# Fitting a nanobody to a yeast thiamine-binding protein domain

The surface this nanobody covers spans a helix near the target's C-terminus, several β-strands and an adjoining loop, mixing hydrophobic and charged side chains. The target is a thiamine-binding protein domain-containing protein from Pichia kudriavzevii.

Target sequence: MRINFRANRQITIAINTALIIGHFHPKRNTRMHCLADVAITPIGPIDSIEKALELAKPLLEASGQEYVIHDGGFTIDAEWKDAMTLVGQIHEHLHKSGFVRVHSDMRVGTRTDKAQTMQDKINVVEKKLKQ

Starting nanobody: QVQLQESGGGLVQAGGSLRLSCAASGSTPNLHLLGWYRQAPGKQRELVAVIYLGYKLYADSVKGRFTISRDNAKNTVYLQMDSLRPEDTAVYYCNAEDHFRPDEEYWGQGTQVTVSS

The two are predicted to dock like this:
Amino acid sequence: MRINFRANRQITIAINTALIIGHFHPKRNTRMHCLADVAITPIGPIDSIEKALELAKPLLEASGQEYVIHDGGFTIDAEWKDAMTLVGQIHEHLHKSGFVRVHSDMRVGTRTDKAQTMQDKINVVEKKLKQ
Amino acid sequence: QVQLQESGGGLVQAGGSLRLSCAASGSTPNLHLLGWYRQAPGKQRELVAVIYLGYKLYADSVKGRFTISRDNAKNTVYLQMDSLRPEDTAVYYCNAEDHFRPDEEYWGQGTQVTVSS
Repeated sequence: MRINFRANRQITIAINTALIIGHFHPKRNTRMHCLADVAITPIGPIDSIEKALELAKPLLEASGQEYVIHDGGFTIDAEWKDAMTLVGQIHEHLHKSGFVRVHSDMRVGTRTDKAQTMQDKINVVEKKLKQ
Repeated sequence: QVQLQESGGGLVQAGGSLRLSCAASGSTPNLHLLGWYRQAPGKQRELVAVIYLGYKLYADSVKGRFTISRDNAKNTVYLQMDSLRPEDTAVYYCNAEDHFRPDEEYWGQGTQVTVSS
């Protein structure tokens, strides 16, 4: 009985660890919404950011995600997995289009205490502008 | 620590133009919200223009006359001010916010813009 109790405790700890890992599996929970700001820099003989962004735009449009293109890159307002997948697809497309090296600097924010979308921040700014 | 330095202010006649610059320096800032405020003598500071992740937003009083832009490579934001009026006379302040450090704001020291009639 004591041996079974200790064996059961070790099995319980392993089961609990597996349950915790499984509980954090992205597909079982609402994925983290994120704001991903991507500064994309082609490196090498072809290093035009403007051309890289022109090639990225159709993929951003086709993704169905909220996004904005700016002078150094783009921002994606999406679930974490979808945002990261889209960045990877953009890199692959740029490579297939002749960019031999592409570097992305990314700043990604998430939070769990309230919603924070690009539109939320725009609304706050618009309120300040009318004061 | 992020530090903001404005430049480009001065004296100009009504109808003229000025271009303000705000250079950000310090350890590798990633500033997502940059703006220009102004404060005229005896008035409260007011927000004039903002650039947020490519969105450009303006106070109604400057729409069509002022243009905000950003050079990410230089960590610099600009305010192009055209068709200036005497009521645009103010100290102009650069302001920045880091999305990942909410409620932290950075301010420049200000640059004077004076528009004579």

All structures and outcomes here are computed predictions, plausible but untested by experiment. Numbering runs sequentially along each chain, without an antibody scheme. Each candidate is built on the best design so far and compared with it.

## Candidate 1

After Leu33→Tyr/Leu53→Asp, how well does the nanobody bind? Far less well, the model predicts, and it finds no reliable placement. Originally, Leu33 in CDR1 rests against the target's Lys121, and Leu53 in CDR2 against its Thr75 and Met118. Burying a charge at 53 could be costly, as could crowding at 33.

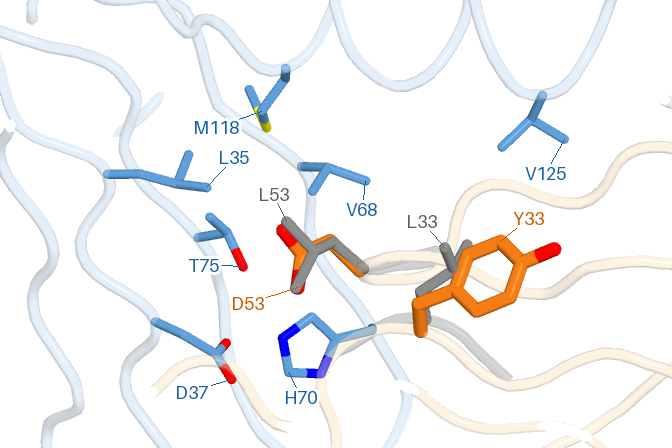
Leu33→Tyr/Leu53→Asp laid onto the earlier pose, with old side chains gray, new ones orange and target residues, including Thr75 and Met118, blue. Throughout, dashed lines are the polar contacts of just the one model drawn; the text counts only contacts that most of the models share.

## Candidate 2

What outcome is expected from Leu33→Val/Val50→Ile? Binding is likely impaired. The new side chains keep the old target partners, Lys121 for position 33 and Val125 for position 50 in CDR2, and the binder's His32 even gains a hydrogen bond to the target's Asp37. These contacts do not explain the decline.

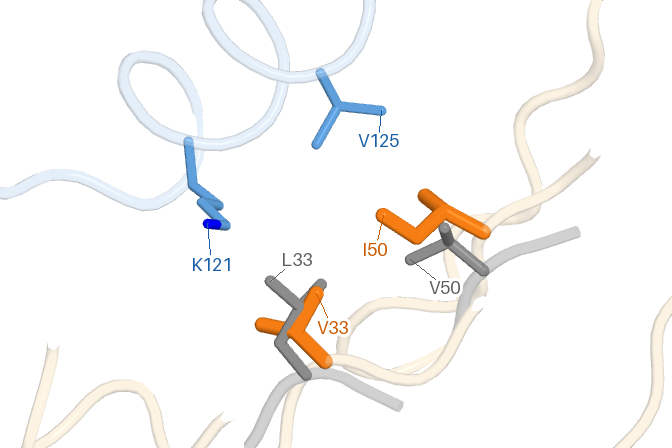
Leu33→Val/Val50→Ile beside the target's Lys121 and Val125.

## Candidate 3

Is Leu57→Ile/Asp98→Trp/Phe100→Leu predicted to be an improvement? No, it is a step backward. In CDR3, Phe100 lies against the target's Arg107 and Val108, whereas leucine holds no lasting contact, suggesting that the broad ring matters. Position 57 in CDR2 keeps the target's Val125 but trades Glu126 for Leu129. Neither residue at 98 engages the target steadily.

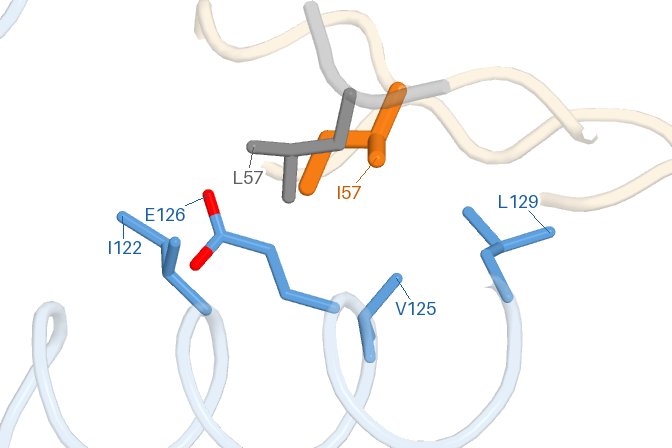
Leu57→Ile near the target's Ile122, Val125, Glu126 and Leu129.

## Candidate 4

In the model, does Leu53→Ser/Asp98→Gly tighten or loosen the complex? It loosens it greatly, leaving the binding position uncertain. Small, polar serine probably cannot replace leucine against the target's Thr75 and Met118. Asp98 has no stable target partner to lose, though glycine could make CDR3 floppier.

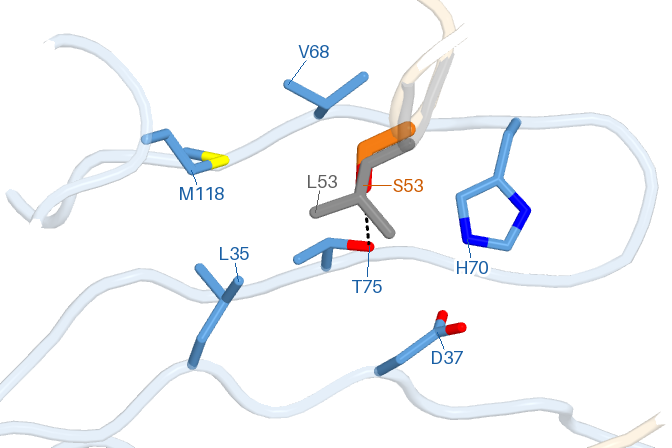
Leu53→Ser among the target's Val68, His70, Thr75 and Met118.

## Candidate 5

Would His32→Lys/Lys56→Leu/Glu104→Ile make a stronger or a weaker binder? Much stronger, the prediction says. His32 in CDR1 has no steady partner, but lysine reaches the target's Asp37, plausibly helped by their opposite charges. The binder's His99 also gains a hydrogen bond to Asp37, and its Phe100 adds the target's Leu35. Positions 56 and 104 stay out of lasting contact, though indirect effects are possible. All three substitutions are carried forward.

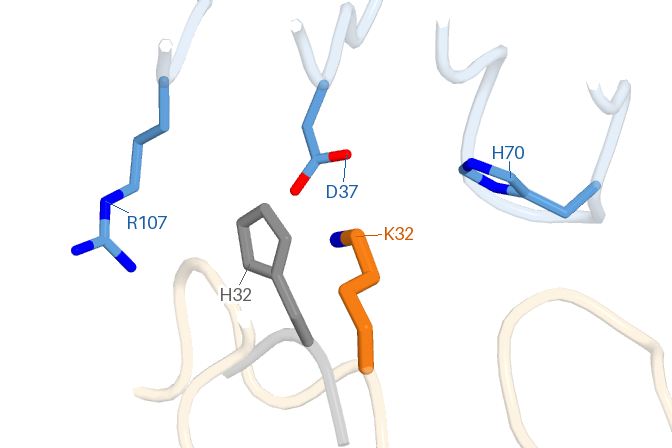
His32→Lys near the target's Asp37, His70 and Arg107.

## Candidate 6

Is Tyr52→Leu/Leu53→Val/Leu57→Lys/Tyr58→Ile a stronger binder than the best design so far? No, it is predicted to be far weaker, with no dependable docking arrangement. Before these CDR2 changes, Tyr52 covers the target's Met118, Lys121 and Ile122, Leu53 its His70, Thr75 and Met118, and Leu57 its Val125, while Tyr58 only grazes Leu129. Smaller side chains and a new charge probably spoil this largely nonpolar fit.

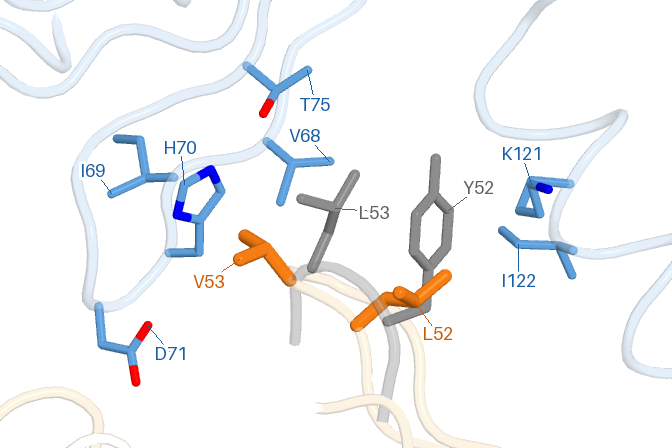
Tyr52→Leu/Leu53→Val laid onto the earlier pose, near the target's His70, Thr75, Lys121 and Ile122.

## Candidate 7

How well does the nanobody bind with Leu53→Tyr/Leu57→Phe? Probably far less well. Yet Tyr53 keeps leucine's target partners, adds Val68 and hydrogen-bonds to Thr75, while Phe57 spreads from Val125 onto Ile122, Glu126 and Leu129. At the target's Asp37, the binder's Lys32 trades packing for a salt bridge and its His99 loses a hydrogen bond. The rings may shift the fit, but the contacts do not account for so large a drop.

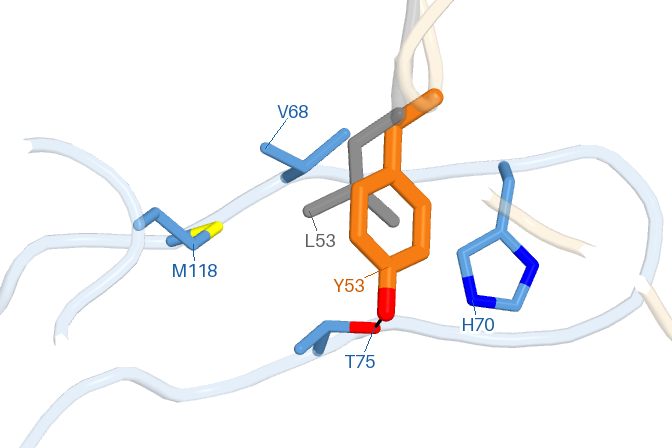
Leu53→Tyr among the target's Val68, His70, Thr75 and Met118.

## Candidate 8

How is Tyr52→Gln/Leu53→Phe/Phe100→Thr expected to affect binding? It is likely to be severely impaired, and the model cannot settle on a complex. The binder gives up the ring at 52 that covers the target's helix, and the ring at 100 that spans its Leu35, Asp37, Arg107, Val108 and Gly109. Smaller polar replacements presumably leave both patches poorly covered, and Phe53 may fit badly too.

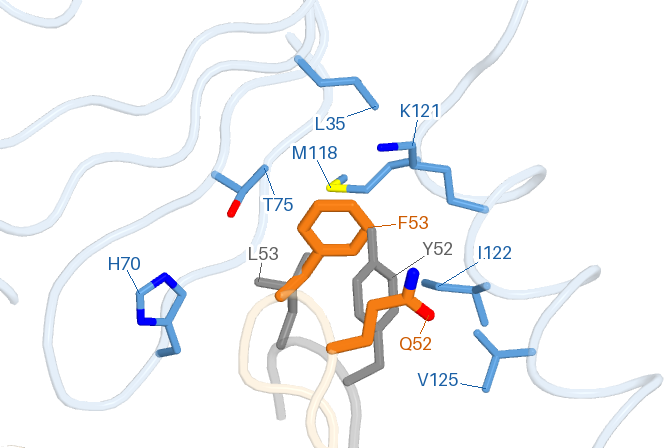
Tyr52→Gln/Leu53→Phe near the target's His70, Thr75, Met118, Lys121 and Ile122.

## Candidate 9

Does the model rate Pro29→Ser/His99→Leu as an improvement? Yes, it does. In CDR3, leucine gives up histidine's hydrogen bond to the target's Asp37 but still lies against that residue and adds Leu35, a natural hydrophobic partner. The binder's Lys32 now forms a salt bridge with Asp37, and its Leu53 reaches the target's Val68. Position 29 has no steady contact either way, though losing proline may relax CDR1. Both substitutions are kept.

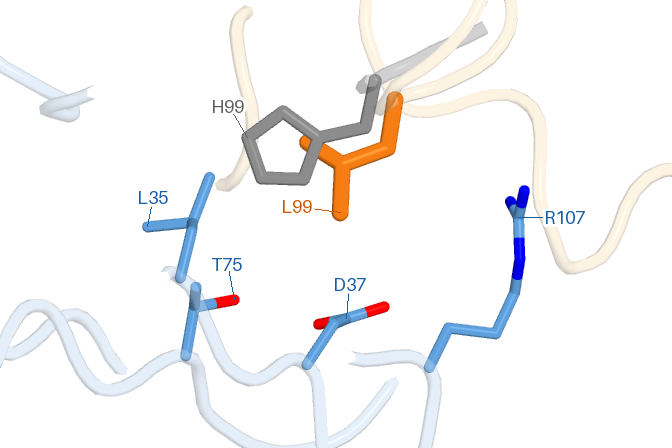
His99→Leu beside the target's Leu35, Asp37, Thr75 and Arg107.

## Candidate 10

Does Leu31→Ile/Lys32→His/Leu99→Gln/Ile104→Glu tighten or loosen the modelled complex? It loosens it considerably. His32 offers the target's Asp37 a hydrogen bond in place of a salt bridge. Gln99 merely brushes the target's Leu35 and Thr75, where leucine sat against Leu35 and Asp37. Both changes plausibly hurt, despite a regained contact between the binder's Leu33 and the target's Lys121. Positions 31 and 104 remain without steady partners.

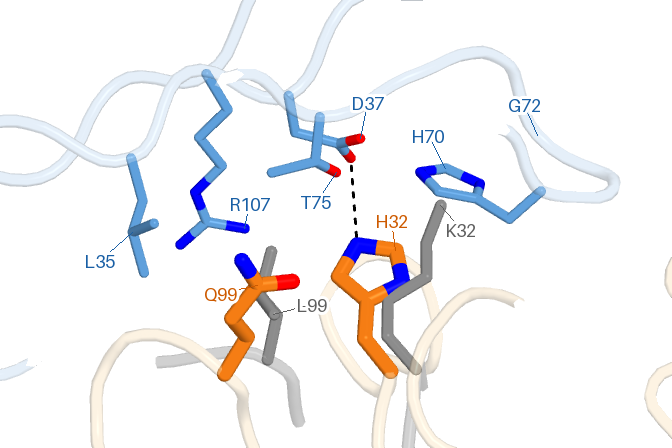
Lys32→His/Leu99→Gln around the target's Leu35, Asp37 and Thr75.

## Candidate 11

Would Tyr52→Pro/Leu53→Arg/Tyr55→Leu/Tyr58→His be a stronger or a weaker candidate? Far weaker in the prediction, which yields no trustworthy orientation. Proline removes the ring over the target's helix and may distort CDR2, while arginine brings charge to leucine's mostly nonpolar site. Tyr55's ring, which bridges the target's Val68 and Ile122, also goes, along with the peripheral Tyr58. The blame cannot be divided among them.

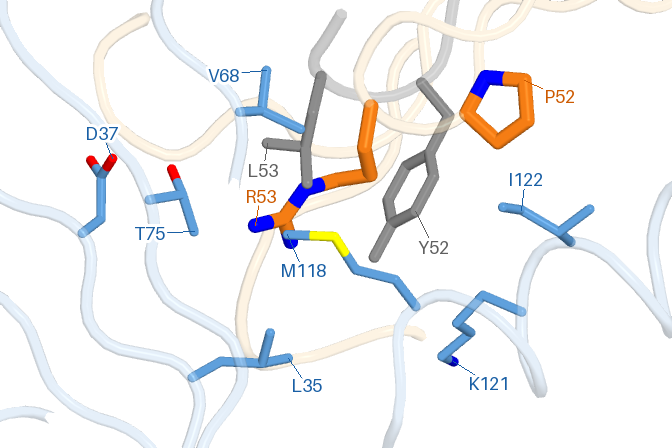
Tyr52→Pro/Leu53→Arg near the target's Val68, Thr75, Met118, Lys121 and Ile122.

## Candidate 12

Is Lys32→Arg/Gly54→Leu/Tyr55→Phe/Leu57→Ile a stronger binder? No, it is computed to be far weaker. Arg32 keeps the salt bridge to the target's Asp37 and adds His70. Leu54, like glycine, only skims the target's Val68, Ile69 and His70, and Phe55 retains Val68 and Ile122. Ile57 keeps the target's Val125 but exchanges Ile122 for Leu129. With so much preserved, the contacts leave the loss unexplained.

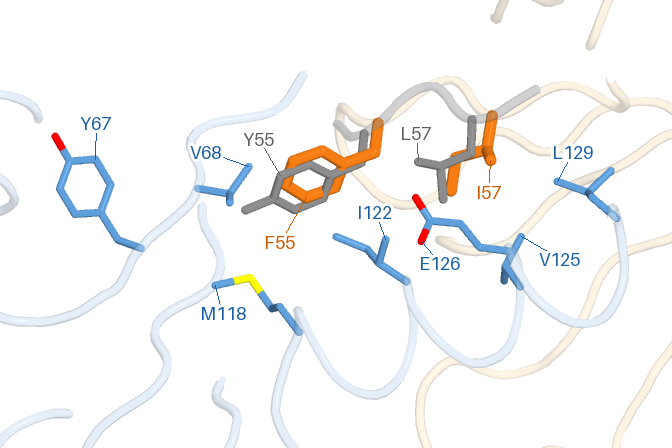
Tyr55→Phe/Leu57→Ile near the target's Val68, Ile122, Val125 and Leu129.

## Candidate 13

After Gly54→Val/Tyr55→Lys/Arg101→Phe, how well does the nanobody bind? Probably less well than before. Val54 settles against the target's Val68 and His70, but Lys55 retains only Ile122, losing Val68, and the binder's Leu53 slips off the target's His70 and Thr75. Phe101 in CDR3 makes just a glancing contact with the target's Arg107, where arginine had no steady partner. Weakened packing at 53 and 55 may outweigh the gains.

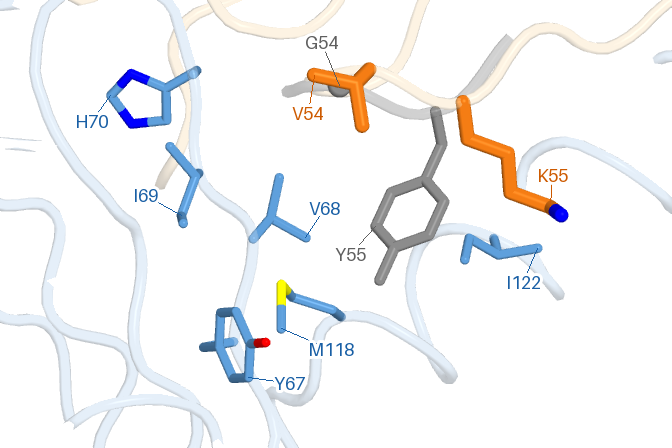
Gly54→Val/Tyr55→Lys beside the target's Val68, His70 and Ile122.

## Candidate 14

What is the expected outcome of Val50→Trp/Tyr52→Leu/Leu53→Ile/Tyr58→Asn? Binding is likely much impaired. Trp50 adds the target's Ile122 to Val125, and positions 53 and 58 keep their partners. However, the target's Lys121 loses both its packing with position 52 and its salt bridge with the binder's Glu97, and Tyr55 leaves the target's Val68. New contacts from the binder's Asn30 and Leu57 apparently do not compensate.

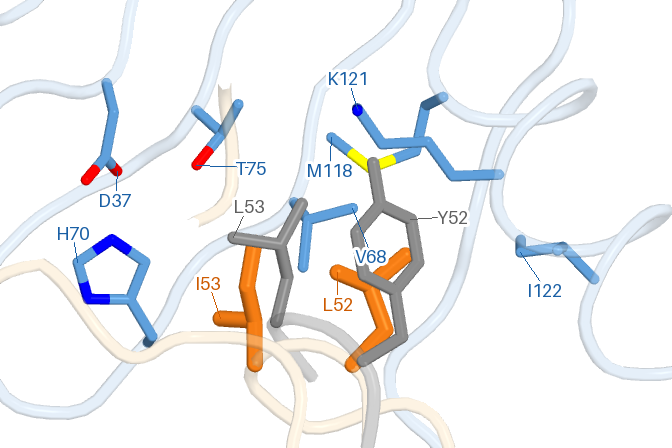
Tyr52→Leu/Leu53→Ile near the target's Val68, Thr75, Met118, Lys121 and Ile122.

## Candidate 15

Is Lys32→Arg/Gly54→Val/Asp103→Glu/Glu105→Gln predicted to improve on the best design so far? Yes, it is an improvement. Arg32 keeps the salt bridge to the target's Asp37, and its broad tip extends the contact to His70 and Gly72. Val54 turns glycine's slight touch into packing against the target's Val68 and His70. The binder's Leu33 regains the target's Lys121, and its Glu97 pairs with Lys128. Positions 103 and 105 have no steady partners.

All four substitutions are carried forward. Arg32 and Val54 each appeared in a poorer candidate, so their value may depend on the substitutions around them.

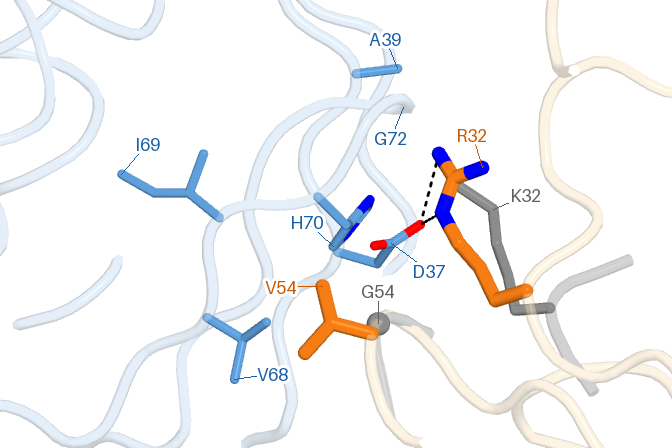
Lys32→Arg/Gly54→Val near the target's Asp37, Val68, His70 and Gly72.

## Candidate 16

In the model, does Tyr52→Asp/Tyr55→Asp/Tyr58→Trp/Phe100→Asp tighten or loosen the complex? It loosens it drastically, and no convincing arrangement emerges. Aspartates replace rings covering the target's Met118, Ile122, Val68, Leu35 and Val108. Although the target's Lys121 and Arg107 are close, charge attraction seems a poor substitute for that packing. The effect of tryptophan at peripheral position 58 is unclear.

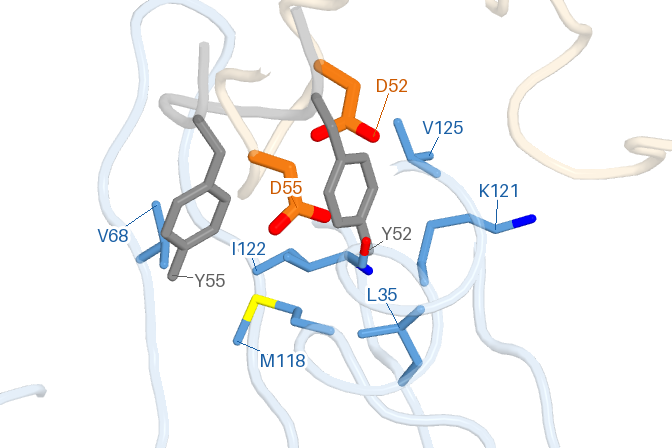
Tyr52→Asp/Tyr55→Asp laid onto the earlier pose, near the target's Val68, Met118, Lys121 and Ile122.

## The overall best design

Candidate 15 is the best, with a confidently modelled interface and far better predicted binding than the start. It carries Pro29→Ser/His32→Arg/Gly54→Val/Lys56→Leu/His99→Leu/Asp103→Glu/Glu104→Ile/Glu105→Gln.

Final nanobody: QVQLQESGGGLVQAGGSLRLSCAASGSTSNLRLLGWYRQAPGKQRELVAVIYLVYLLYADSVKGRFTISRDNAKNTVYLQMDSLRPEDTAVYYCNAEDLFRPEIQYWGQGTQVTVSS

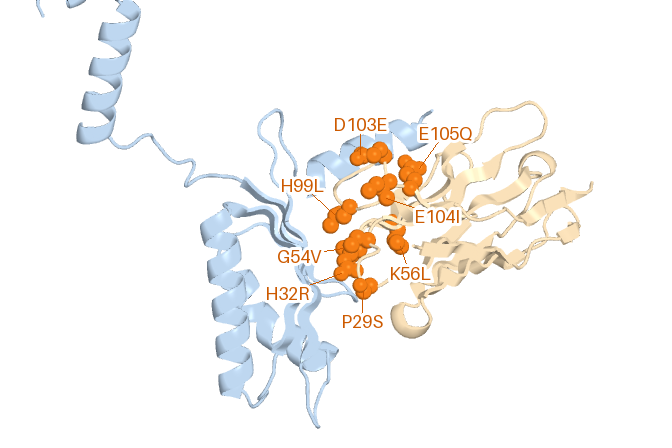
The whole final complex, with the target pale blue, the binder pale orange and side chains that differ from the start as orange spheres.

## What this target wants from a binder

No substitution was tried alone, so these preferences are inferences. The predictions favor a hydrophobic CDR2: Tyr52 over the target's Met118, Lys121 and Ile122, Leu53 against its His70, Thr75 and Met118, and Tyr55 across its Val68 and Ile122. The binder's Val50 and Leu57 cover the target's Val125, and Val54 can fill in beside its Val68 and His70.

At the strands, they favor a long, positive side chain at binder position 32 facing the target's Asp37, leucine at 99 nearby, and the Phe100 ring over the target's Leu35, Arg107 and Val108. Acidic binder residues complete the modelled interface, with Glu97 pairing with the target's Lys121 and Lys128, Asp98 with its Arg107, and Asp60 with its Lys130.

The predictions argue against shrinking the rings at binder positions 52, 55 and 100, putting charges on the hydrophobic patch, or replacing Leu53, even with similar residues. They also discourage adding bulk merely to reach more of the target, since extra contacts can accompany weaker predicted binding.